The target is a colicin immunity protein/pyocin immunity protein from Micromonosporaceae.

Target sequence, possibly a single domain: MDVGDDTKGRALELVRLLRDPRLPDSETDSLLVELVRITRCPHVSDLMFFRDPSLSDQEVVEQALSYRPFT

Starting nanobody binder, numbered sequentially along the chain: QVQLVESGGGLVQAGGSLRLSCAASGYSISSYYMGWYRQAPGKERELVAGILSSGSITYYADSVKGRFTISRDNAKNTVYLQMNSLKPEDTAVYYCAAIDARNYNNRYWGQGTQVTVSS

Predicted structure:
Amino acid sequence: MDVGDDTKGRALELVRLLRDPRLPDSETDSLLVELVRITRCPHVSDLMFFRDPSLSDQEVVEQALSYRPFT
Amino acid sequence: QVQLVESGGGLVQAGGSLRLSCAASGYSISSYYMGWYRQAPGKERELVAGILSSGSITYYADSVKGRFTISRDNAKNTVYLQMNSLKPEDTAVYYCAAIDARNYNNRYWGQGTQVTVSS
């Protein structure tokens, strides 16, 4: 099981799972909740799905982990 | 080819409501993520609301949470934006977009519908 220092690795795994169009609907909500929790970024679904041009999986993770709500 | 046609815009007084529709043709929207974006004069286009292909996950910009609701009706090939408690700052051209779930750079835009909220 990953330790806290592997948060980037877990976030990347979650992004890849959430971006797979075959992901069952029953799994989507819990995976997204976990991704928001570990990145502390409430806008991660925008980063994953709605940015133009699209972001790579790694760019999504890096931007989500850099999120600063009051800075 | 996928074509998106927005409707339902217009002039409305502050505090009022409008319901935008985005009718798609050429493809079923069931395999597309759908978004509503808006662009006010002198500003960049911004995401207002998004909905994944199944409808299970929605996203809203902070400025519209609690006031706007996105929904989709895959049987009618249509996406909606219910806009309540409208404010003058909601004035913009509203665009519907379809984003290919398998390639997020494949996206299609409607022509836009003007929403003007008067004080």
């Amino acid at each position: 099981m990953d330790v806290g220092d592997d948060t980037k690795g877990r976030a990347l795994e979650l992004v890849r799972l959430l971006r797979d169009p075959r992901l069952p609907d029953s799994e989507t909500d819990s995976l997204l909740v976990e991704l928001v929790r570990i990145t502390r970024c409430p806008h991660v679904s925008d980063l994953m799905f709605f940015r133009d041009p699209s972001l790579s999986d790694q760019e999504v993770v890096e931007q989500a982990l850099s999120y600063r709500p009051f800075t | 080819q996928v074509q998106l046609v927005e409707s339902g815009g217009g002039l409305v007084q502050a505090g009022g409501s409008l319901r935008l529709s985005c009718a798609a043709s050429g493809y079923s929207i069931s395999s597309y993520y759908m978004g509503w974006y808006r662009q006010a004069p002198g500003k960049e286009r911004e995401l207002v609301a998004g909905i994944l292909s199944s409808g299970s996950i929605t996203y809203y910009a902070d400025s519209v949470k609690g006031r706007f609701t996105i929904s989709r009706d895959n049987a009618k090939n249509t996406v909606y934006l219910q806009m309540n408690s409208l404010k003058p700052e909601d004035t913009a051209v509203y665009y519907c977009a379809a984003i290919d779930a398998r390639n997020y750079n494949n996206r299609y835009w409607g022509q836009g519908t003007q929403v003007t909220v008067s004080s």

The structures and binding effects here come from model predictions, so experiments might show something different.

## Trial 1

Q: Binder Tyr33 and Leu52 rest against target Phe49 and Phe50, while binder Arg107 hydrogen-bonds to the target backbone at Phe50 and Arg51 and contacts Asp52. What does p.Tyr33Asn/p.Leu52Tyr/p.Arg107Gln do?

A: It brings a predicted loss, so the starting design remains the baseline. The variant cannot be placed reliably on the target, and no single edit can be blamed.

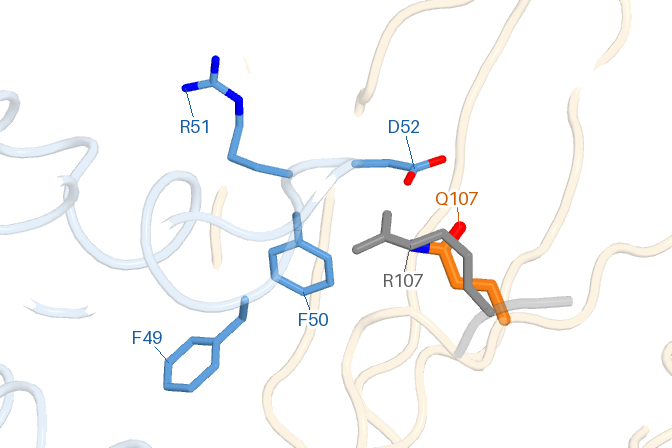
Binder edit p.Arg107Gln beside target Phe50, Arg51 and Asp52, with the old side chain gray, the new one orange and target residues blue. Dashes in these pictures mark polar contacts in a single prediction; the description keeps to bonds found in a majority of the models.

## Trial 2

Q: Binder Ile57 lies against target Thr28, Asp29 and Leu32, binder Ile99 meets target Phe50, and binder Arg102 grazes target Pro21. How does p.Ile57Lys/p.Ile99Asn/p.Arg102Met fare?

A: The modelled interface deteriorates, and the edits are dropped. The binding geometry is uncertain, but making both isoleucines polar may remove useful nonpolar packing.

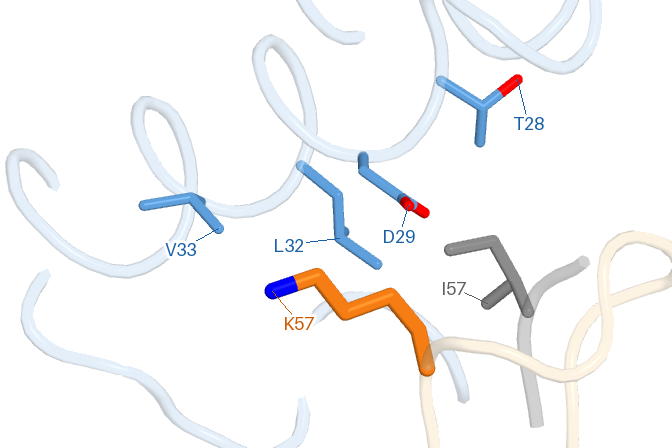
Binder edit p.Ile57Lys near target Thr28, Asp29 and Leu32.

## Trial 3

Q: Binder Leu52 contacts target Phe49 and Phe50, binder Ile99 shares the latter ring, and binder Asn105 hydrogen-bonds to target Ser54. What follows from p.Leu52Arg/p.Ile99Pro/p.Asn105Asp?

A: This variant is expected to be a weaker binder, and the baseline stands. No dependable pose emerges. A charge beside the aromatic rings could be costly, as could a proline constraining the binder's CDR3 loop.

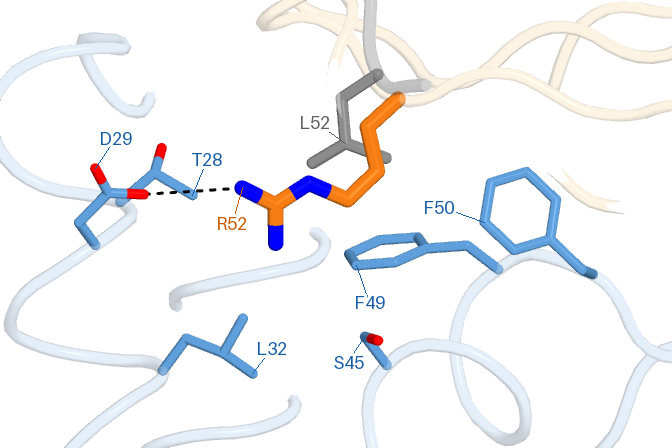
Binder edit p.Leu52Arg with target Leu32, Phe49 and Phe50.

## Trial 4

Q: Binder Tyr104 leans on target Arg19 and Phe49 and hydrogen-bonds to that arginine's backbone. What happens with p.Tyr104Ile?

A: Predicted binding is about the same, and the baseline keeps tyrosine. The isoleucine contacts target Ser54 instead. Binder Asn105 loses its bond to that serine's backbone, while binder Arg107 gains one to the backbone of target Phe49. These shifts may offset each other, and the tyrosine ring appears dispensable.

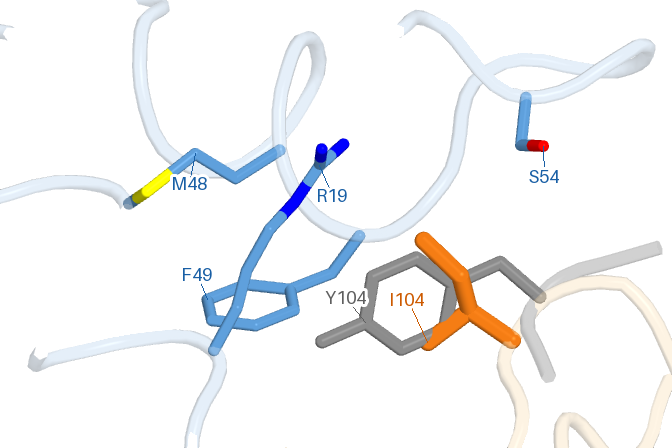
Binder edit p.Tyr104Ile among target Arg19, Met48, Phe49 and Ser54.

## Trial 5

Q: Binder Gly35 and Gly50 lie just within reach of target Phe50, and binder Ala101 skims target Pro21. What is the effect of p.Gly35Thr/p.Gly50Lys/p.Ala101Ser?

A: A predicted loss leaves the baseline in place. The variant's position is unresolved, but the glycines may leave room for target Phe50 that added side chains would take away.

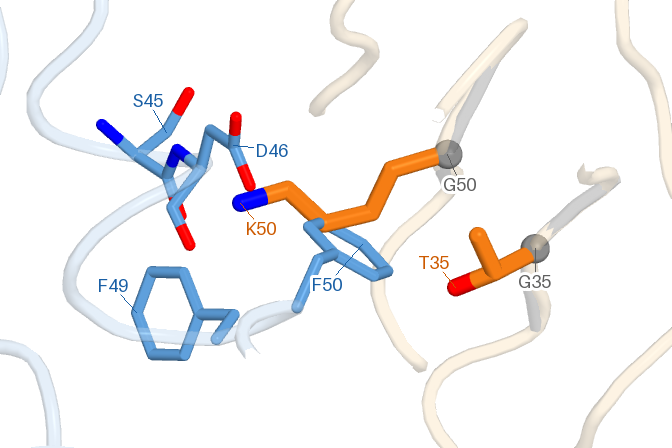
Binder edits p.Gly35Thr/p.Gly50Lys, overlaid on the baseline pose, near target Asp46, Phe49 and Phe50.

## Trial 6

Q: Binder Leu52 spans target Phe49 and Phe50, and binder Arg102 brushes target Pro21. Where does p.Leu52Val/p.Arg102Lys lead?

A: The modelled interface holds roughly level, and neither edit is adopted. The shorter valine retains only target Phe49, the lysine settles against target Pro21, and binder Arg45 gains a salt bridge to target Asp52. The additions may compensate for the lost ring contact.

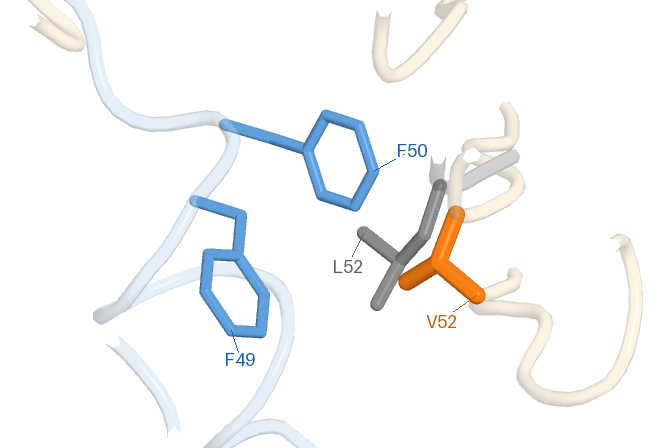
Binder edit p.Leu52Val beside target Phe49 and Phe50.

## Trial 7

Q: Binder Tyr33 in CDR1 contacts target Phe49 and Phe50, whereas binder Gly55 in CDR2 has no consistent partner. How does p.Tyr33Asn/p.Gly55Lys compare with the baseline?

A: It gives a predicted gain and becomes the baseline. The asparagine keeps contact with target Phe50 and the lysine reaches target Thr28, although binder Tyr104 loses its bond to the backbone of target Arg19. Extending CDR2's reach may help, but neither edit is isolated. Since p.Tyr33Asn also appears in trial 1, the accompanying edits evidently matter.

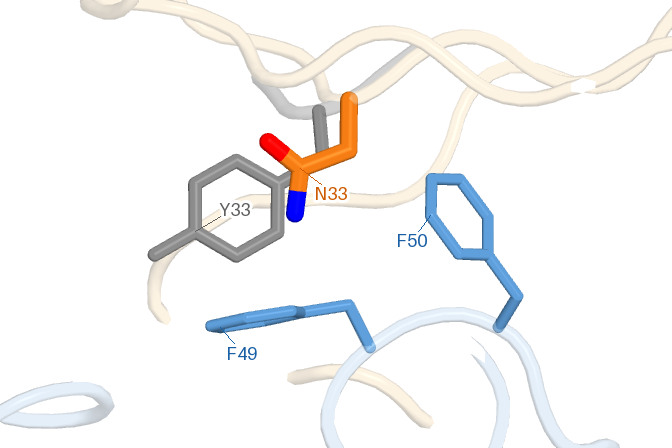
Binder edit p.Tyr33Asn next to target Phe49 and Phe50.

## Trial 8

Q: Binder Asn33 touches target Phe50, binder Leu52 touches target Phe49 and Phe50, and binder Lys55 meets target Thr28. What comes of p.Asn33Trp/p.Leu52Trp/p.Lys55His?

A: The modelled interface deteriorates sharply, and the edits are discarded. There is no trustworthy pose to inspect, though two tryptophans may be too bulky around the same phenylalanines.

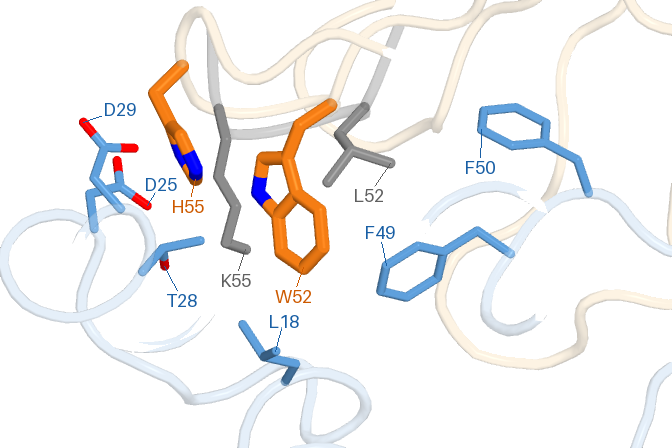
Binder edits p.Leu52Trp/p.Lys55His with target Asp25, Thr28, Phe49 and Phe50.

## Trial 9

Q: Binder Ile57 in CDR2 now sits against target Thr28 and Leu32. What does p.Ile57Thr change?

A: The modelled interface improves, and the edit joins the baseline. The threonine hydrogen-bonds to target Asp29, while binder Lys55 gains contact with target Asp25 and binder Arg102 with target Pro21. Threonine is branched like isoleucine but carries a hydroxyl, which probably suits this acidic stretch of helix.

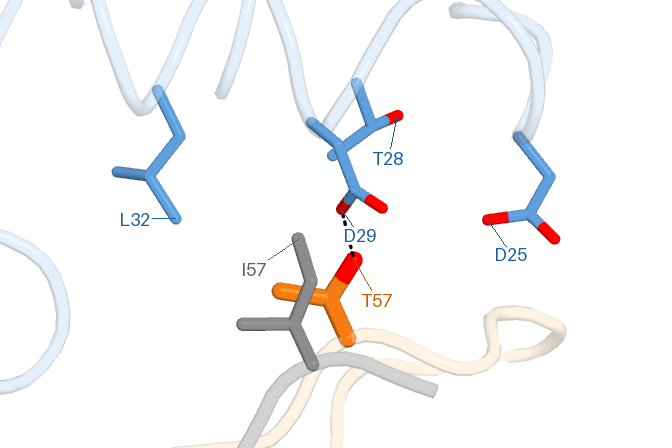
Binder edit p.Ile57Thr alongside target Asp25, Thr28, Asp29 and Leu32.

## Trial 10

Q: Binder Ile99 rests on target Phe50, and binder Tyr104 on target Arg19, Phe49 and Ser54. How does p.Ile99Phe/p.Tyr104Gln turn out?

A: The variant is expected to be a much weaker binder and is set aside. Its placement is unreliable. Because binder position 104 tolerates a change in trial 4, crowding at 99 is a plausible cause, though the glutamine may also contribute.

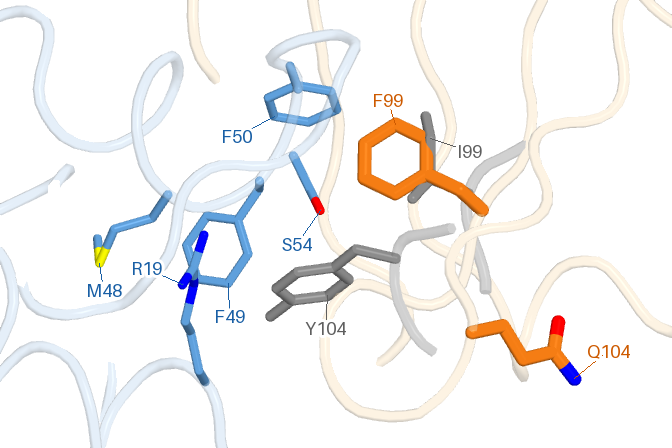
Binder edits p.Ile99Phe/p.Tyr104Gln, overlaid on the baseline pose, near target Arg19, Phe49, Phe50 and Ser54.

## Trial 11

Q: Binder Asp100 in CDR3 makes no lasting contact with the target. What does lengthening it through p.Asp100Glu do?

A: The predicted loss is large, so aspartate stays. Glutamate has no regular target partner either, and the contacts do not explain the result. Aspartate may help shape the loop from within.

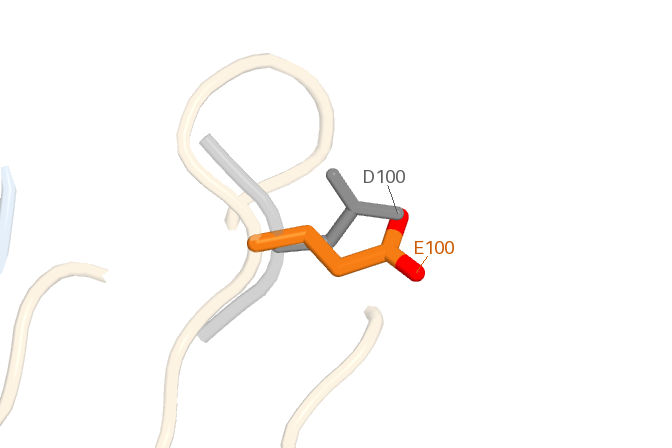
Binder edit p.Asp100Glu, with no target residue near enough to draw.

## Trial 12

Q: Binder Lys55 lies along target Asp25 and Thr28 and, in the current baseline, hydrogen-bonds to the backbone of target Leu23. What results from p.Lys55Val?

A: A weaker binder is expected, and lysine is retained. Valine preserves the contacts with target Asp25 and Thr28, but its side chain cannot form the hydrogen bond. Lysine's reach and positive tip probably both help near this acidic surface.

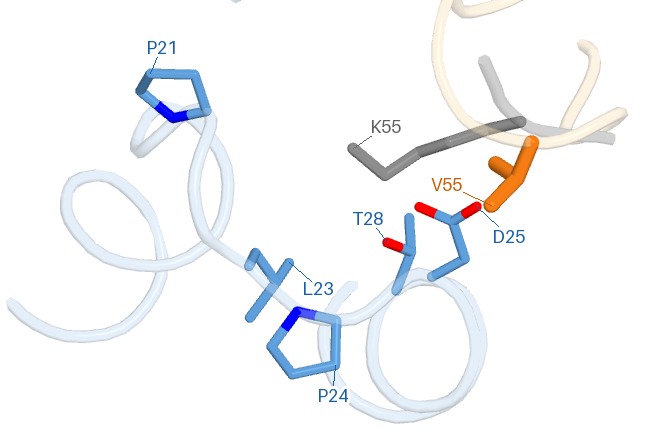
Binder edit p.Lys55Val near target Leu23, Asp25 and Thr28.

## Trial 13

Q: Binder Ser56 lightly contacts target Asp25, while binder Tyr59 hydrogen-bonds to target His43 and lies against it, Ser45 and Asp46. How does p.Ser56Thr/p.Tyr59Arg fare?

A: The modelled interface deteriorates markedly, and the baseline is unchanged. The threonine remains peripheral. The arginine keeps the bond to target His43 and forms a salt bridge with Asp46, but leaves Ser45. Binder Asp62 loses its bond to target His43, and binder Arg102 its packing against target Pro21. A new charge pair apparently cannot make up for these disruptions.

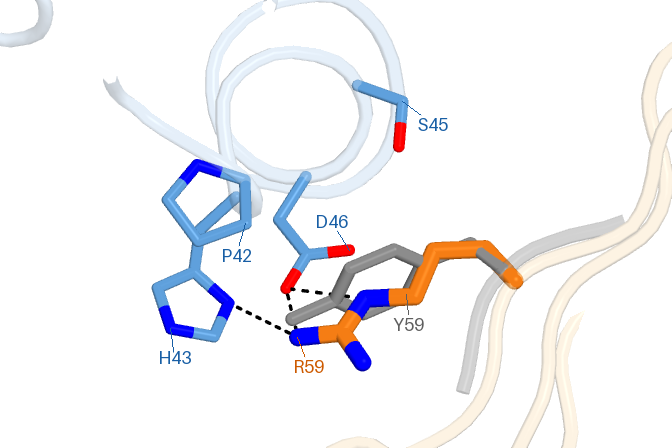
Binder edit p.Tyr59Arg beside target His43, Ser45 and Asp46.

## Trial 14

Q: Binder Ser56 grazes target Asp25, binder Ile99 contacts target Phe50, and binder Arg107 bonds to the backbone of target Arg51 while touching Asp52. What happens with p.Ser56Asp/p.Ile99Leu/p.Arg107Asp?

A: A large predicted loss rules out the set. No convincing pose is found, but each new aspartate replaces a residue near a target aspartate, so charge repulsion is a reasonable guess.

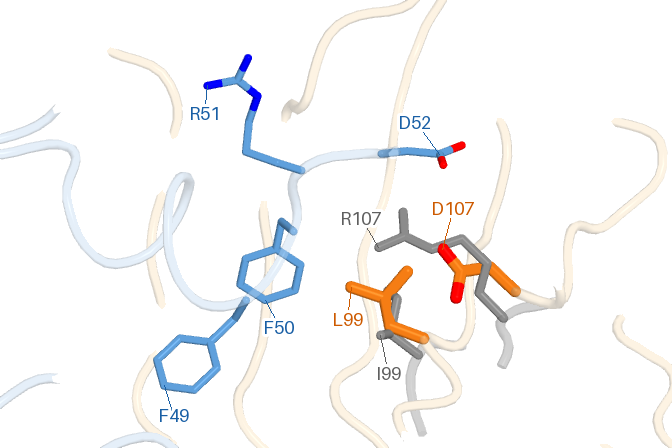
Binder edits p.Ile99Leu/p.Arg107Asp, overlaid on the baseline pose, with target Phe50, Arg51 and Asp52.

## Trial 15

Q: Binder Asn33 meets target Phe50, binder Thr57 bonds to target Asp29, and binder Tyr104 contacts target Arg19, Phe49 and Ser54. What does p.Asn33Arg/p.Thr57Tyr/p.Tyr104Met bring?

A: The result is a predicted loss, and the edits are dropped. The arginine contacts target Phe49, the methionine holds target Arg19, and the tyrosine only skims target Thr28 and Asp29. The binder's own Ser54 gains a bond to target Asp25, but binder Lys55 loses its packing against target Asp25 and Thr28, as does binder Tyr59 against target Ser45. Losing the threonine's bond and the nearby packing may outweigh the additions.

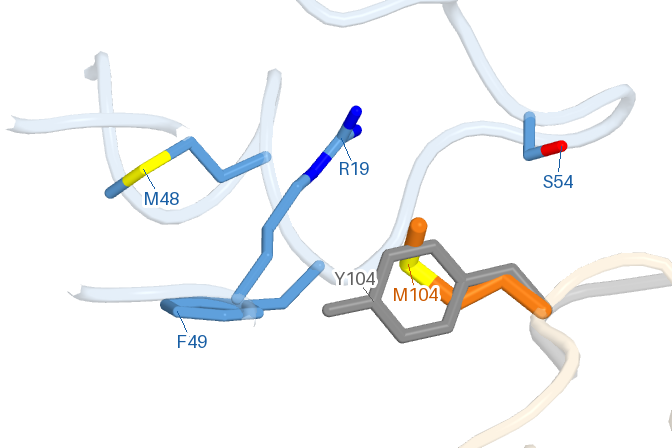
Binder edit p.Tyr104Met among target Arg19, Met48, Phe49 and Ser54.

## Trial 16

Q: Binder Asn33 contacts target Phe50, binder Leu52 contacts target Phe49 and Phe50, and binder Asn106 has no stable target partner. Where does p.Asn33Tyr/p.Leu52Arg/p.Asn106Ser lead?

A: A far weaker binder is expected, so the baseline holds. The pose is again uncertain. As in trial 3, arginine at binder position 52 may suit the aromatic patch poorly, although neither trial tests it alone.

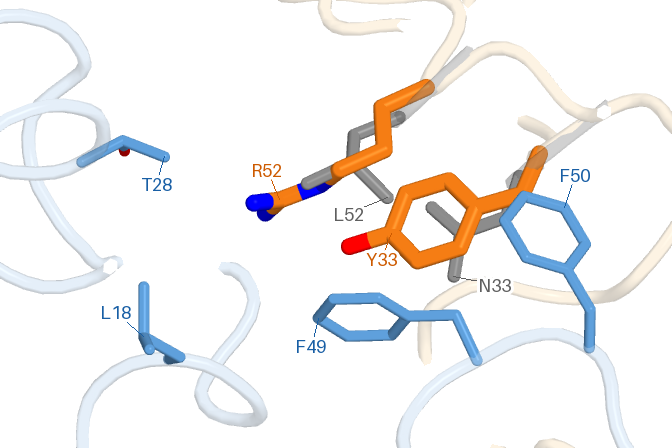
Binder edits p.Asn33Tyr/p.Leu52Arg near target Thr28, Phe49 and Phe50.

## Trial 17

Q: Binder Arg102 rests on target Pro21, binder Tyr104 touches target Arg19, Phe49 and Ser54, and binder Asn106 lacks a consistent contact. What is the effect of p.Arg102Tyr/p.Tyr104Leu/p.Asn106Lys?

A: The modelled interface improves, and all three edits enter the baseline. The new tyrosine lies against target Pro21, joined by binder Ala101. The leucine only brushes target Arg19, Met48, Phe49 and Ser54, and the lysine finds no regular partner. Aromatic rings often stack well on proline, which may explain the gain, but the edits' contributions cannot be separated.

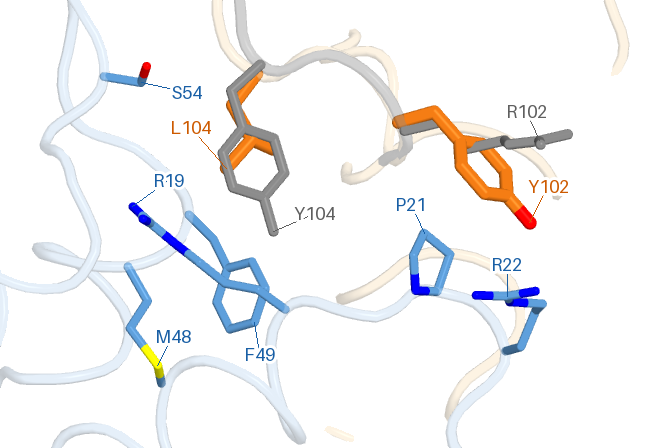
Binder edits p.Arg102Tyr/p.Tyr104Leu with target Arg19, Pro21, Phe49 and Ser54.

## The resulting design

The best design overall carries p.Tyr33Asn/p.Gly55Lys/p.Ile57Thr/p.Arg102Tyr/p.Tyr104Leu/p.Asn106Lys. It is expected to be a much stronger binder than the starting nanobody, with moderate confidence in its modelled interface.

Final sequence: QVQLVESGGGLVQAGGSLRLSCAASGYSISSYNMGWYRQAPGKERELVAGILSSKSTTYYADSVKGRFTISRDNAKNTVYLQMNSLKPEDTAVYYCAAIDAYNLNKRYWGQGTQVTVSS

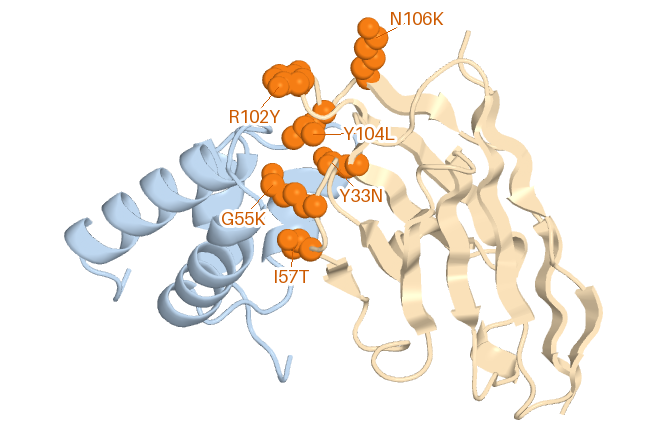
The whole final complex, with the target pale blue, the binder pale orange and side chains that differ from the start as orange spheres.

## What this target wants

The predictions favor medium-sized hydrophobic side chains, binder Leu47, Leu52 and Ile99, around the patch formed by target Phe49 and Phe50. Binder Asn33 also contacts this patch, and binder Gly35 and Gly50 probably leave it room.

Around that core, they favor hydrogen-bonding side chains. Binder Tyr37 and Arg107 bond to the target backbone at Phe50 and Arg51 respectively, binder Tyr59 and Asp62 to target His43, and binder Asn105 to target Ser54. In CDR2, binder Lys55 reaches the backbone of target Leu23, binder Ser56 bonds to target Asp25, and binder Thr57 to target Asp29. Single edits support lysine over valine at 55 and threonine over isoleucine at 57. Binder Ala101 and Tyr102 cover target Pro21, while binder position 104 accepts an aliphatic side chain in place of its ring.

The predictions disfavor lengthening binder Asp100, even though it has no direct partner. On the less certain evidence of combined edits, they also argue against bulky or charged additions around the target phenylalanines, acidic residues facing target Asp25 or Asp52, and exchanging binder Tyr59 for arginine.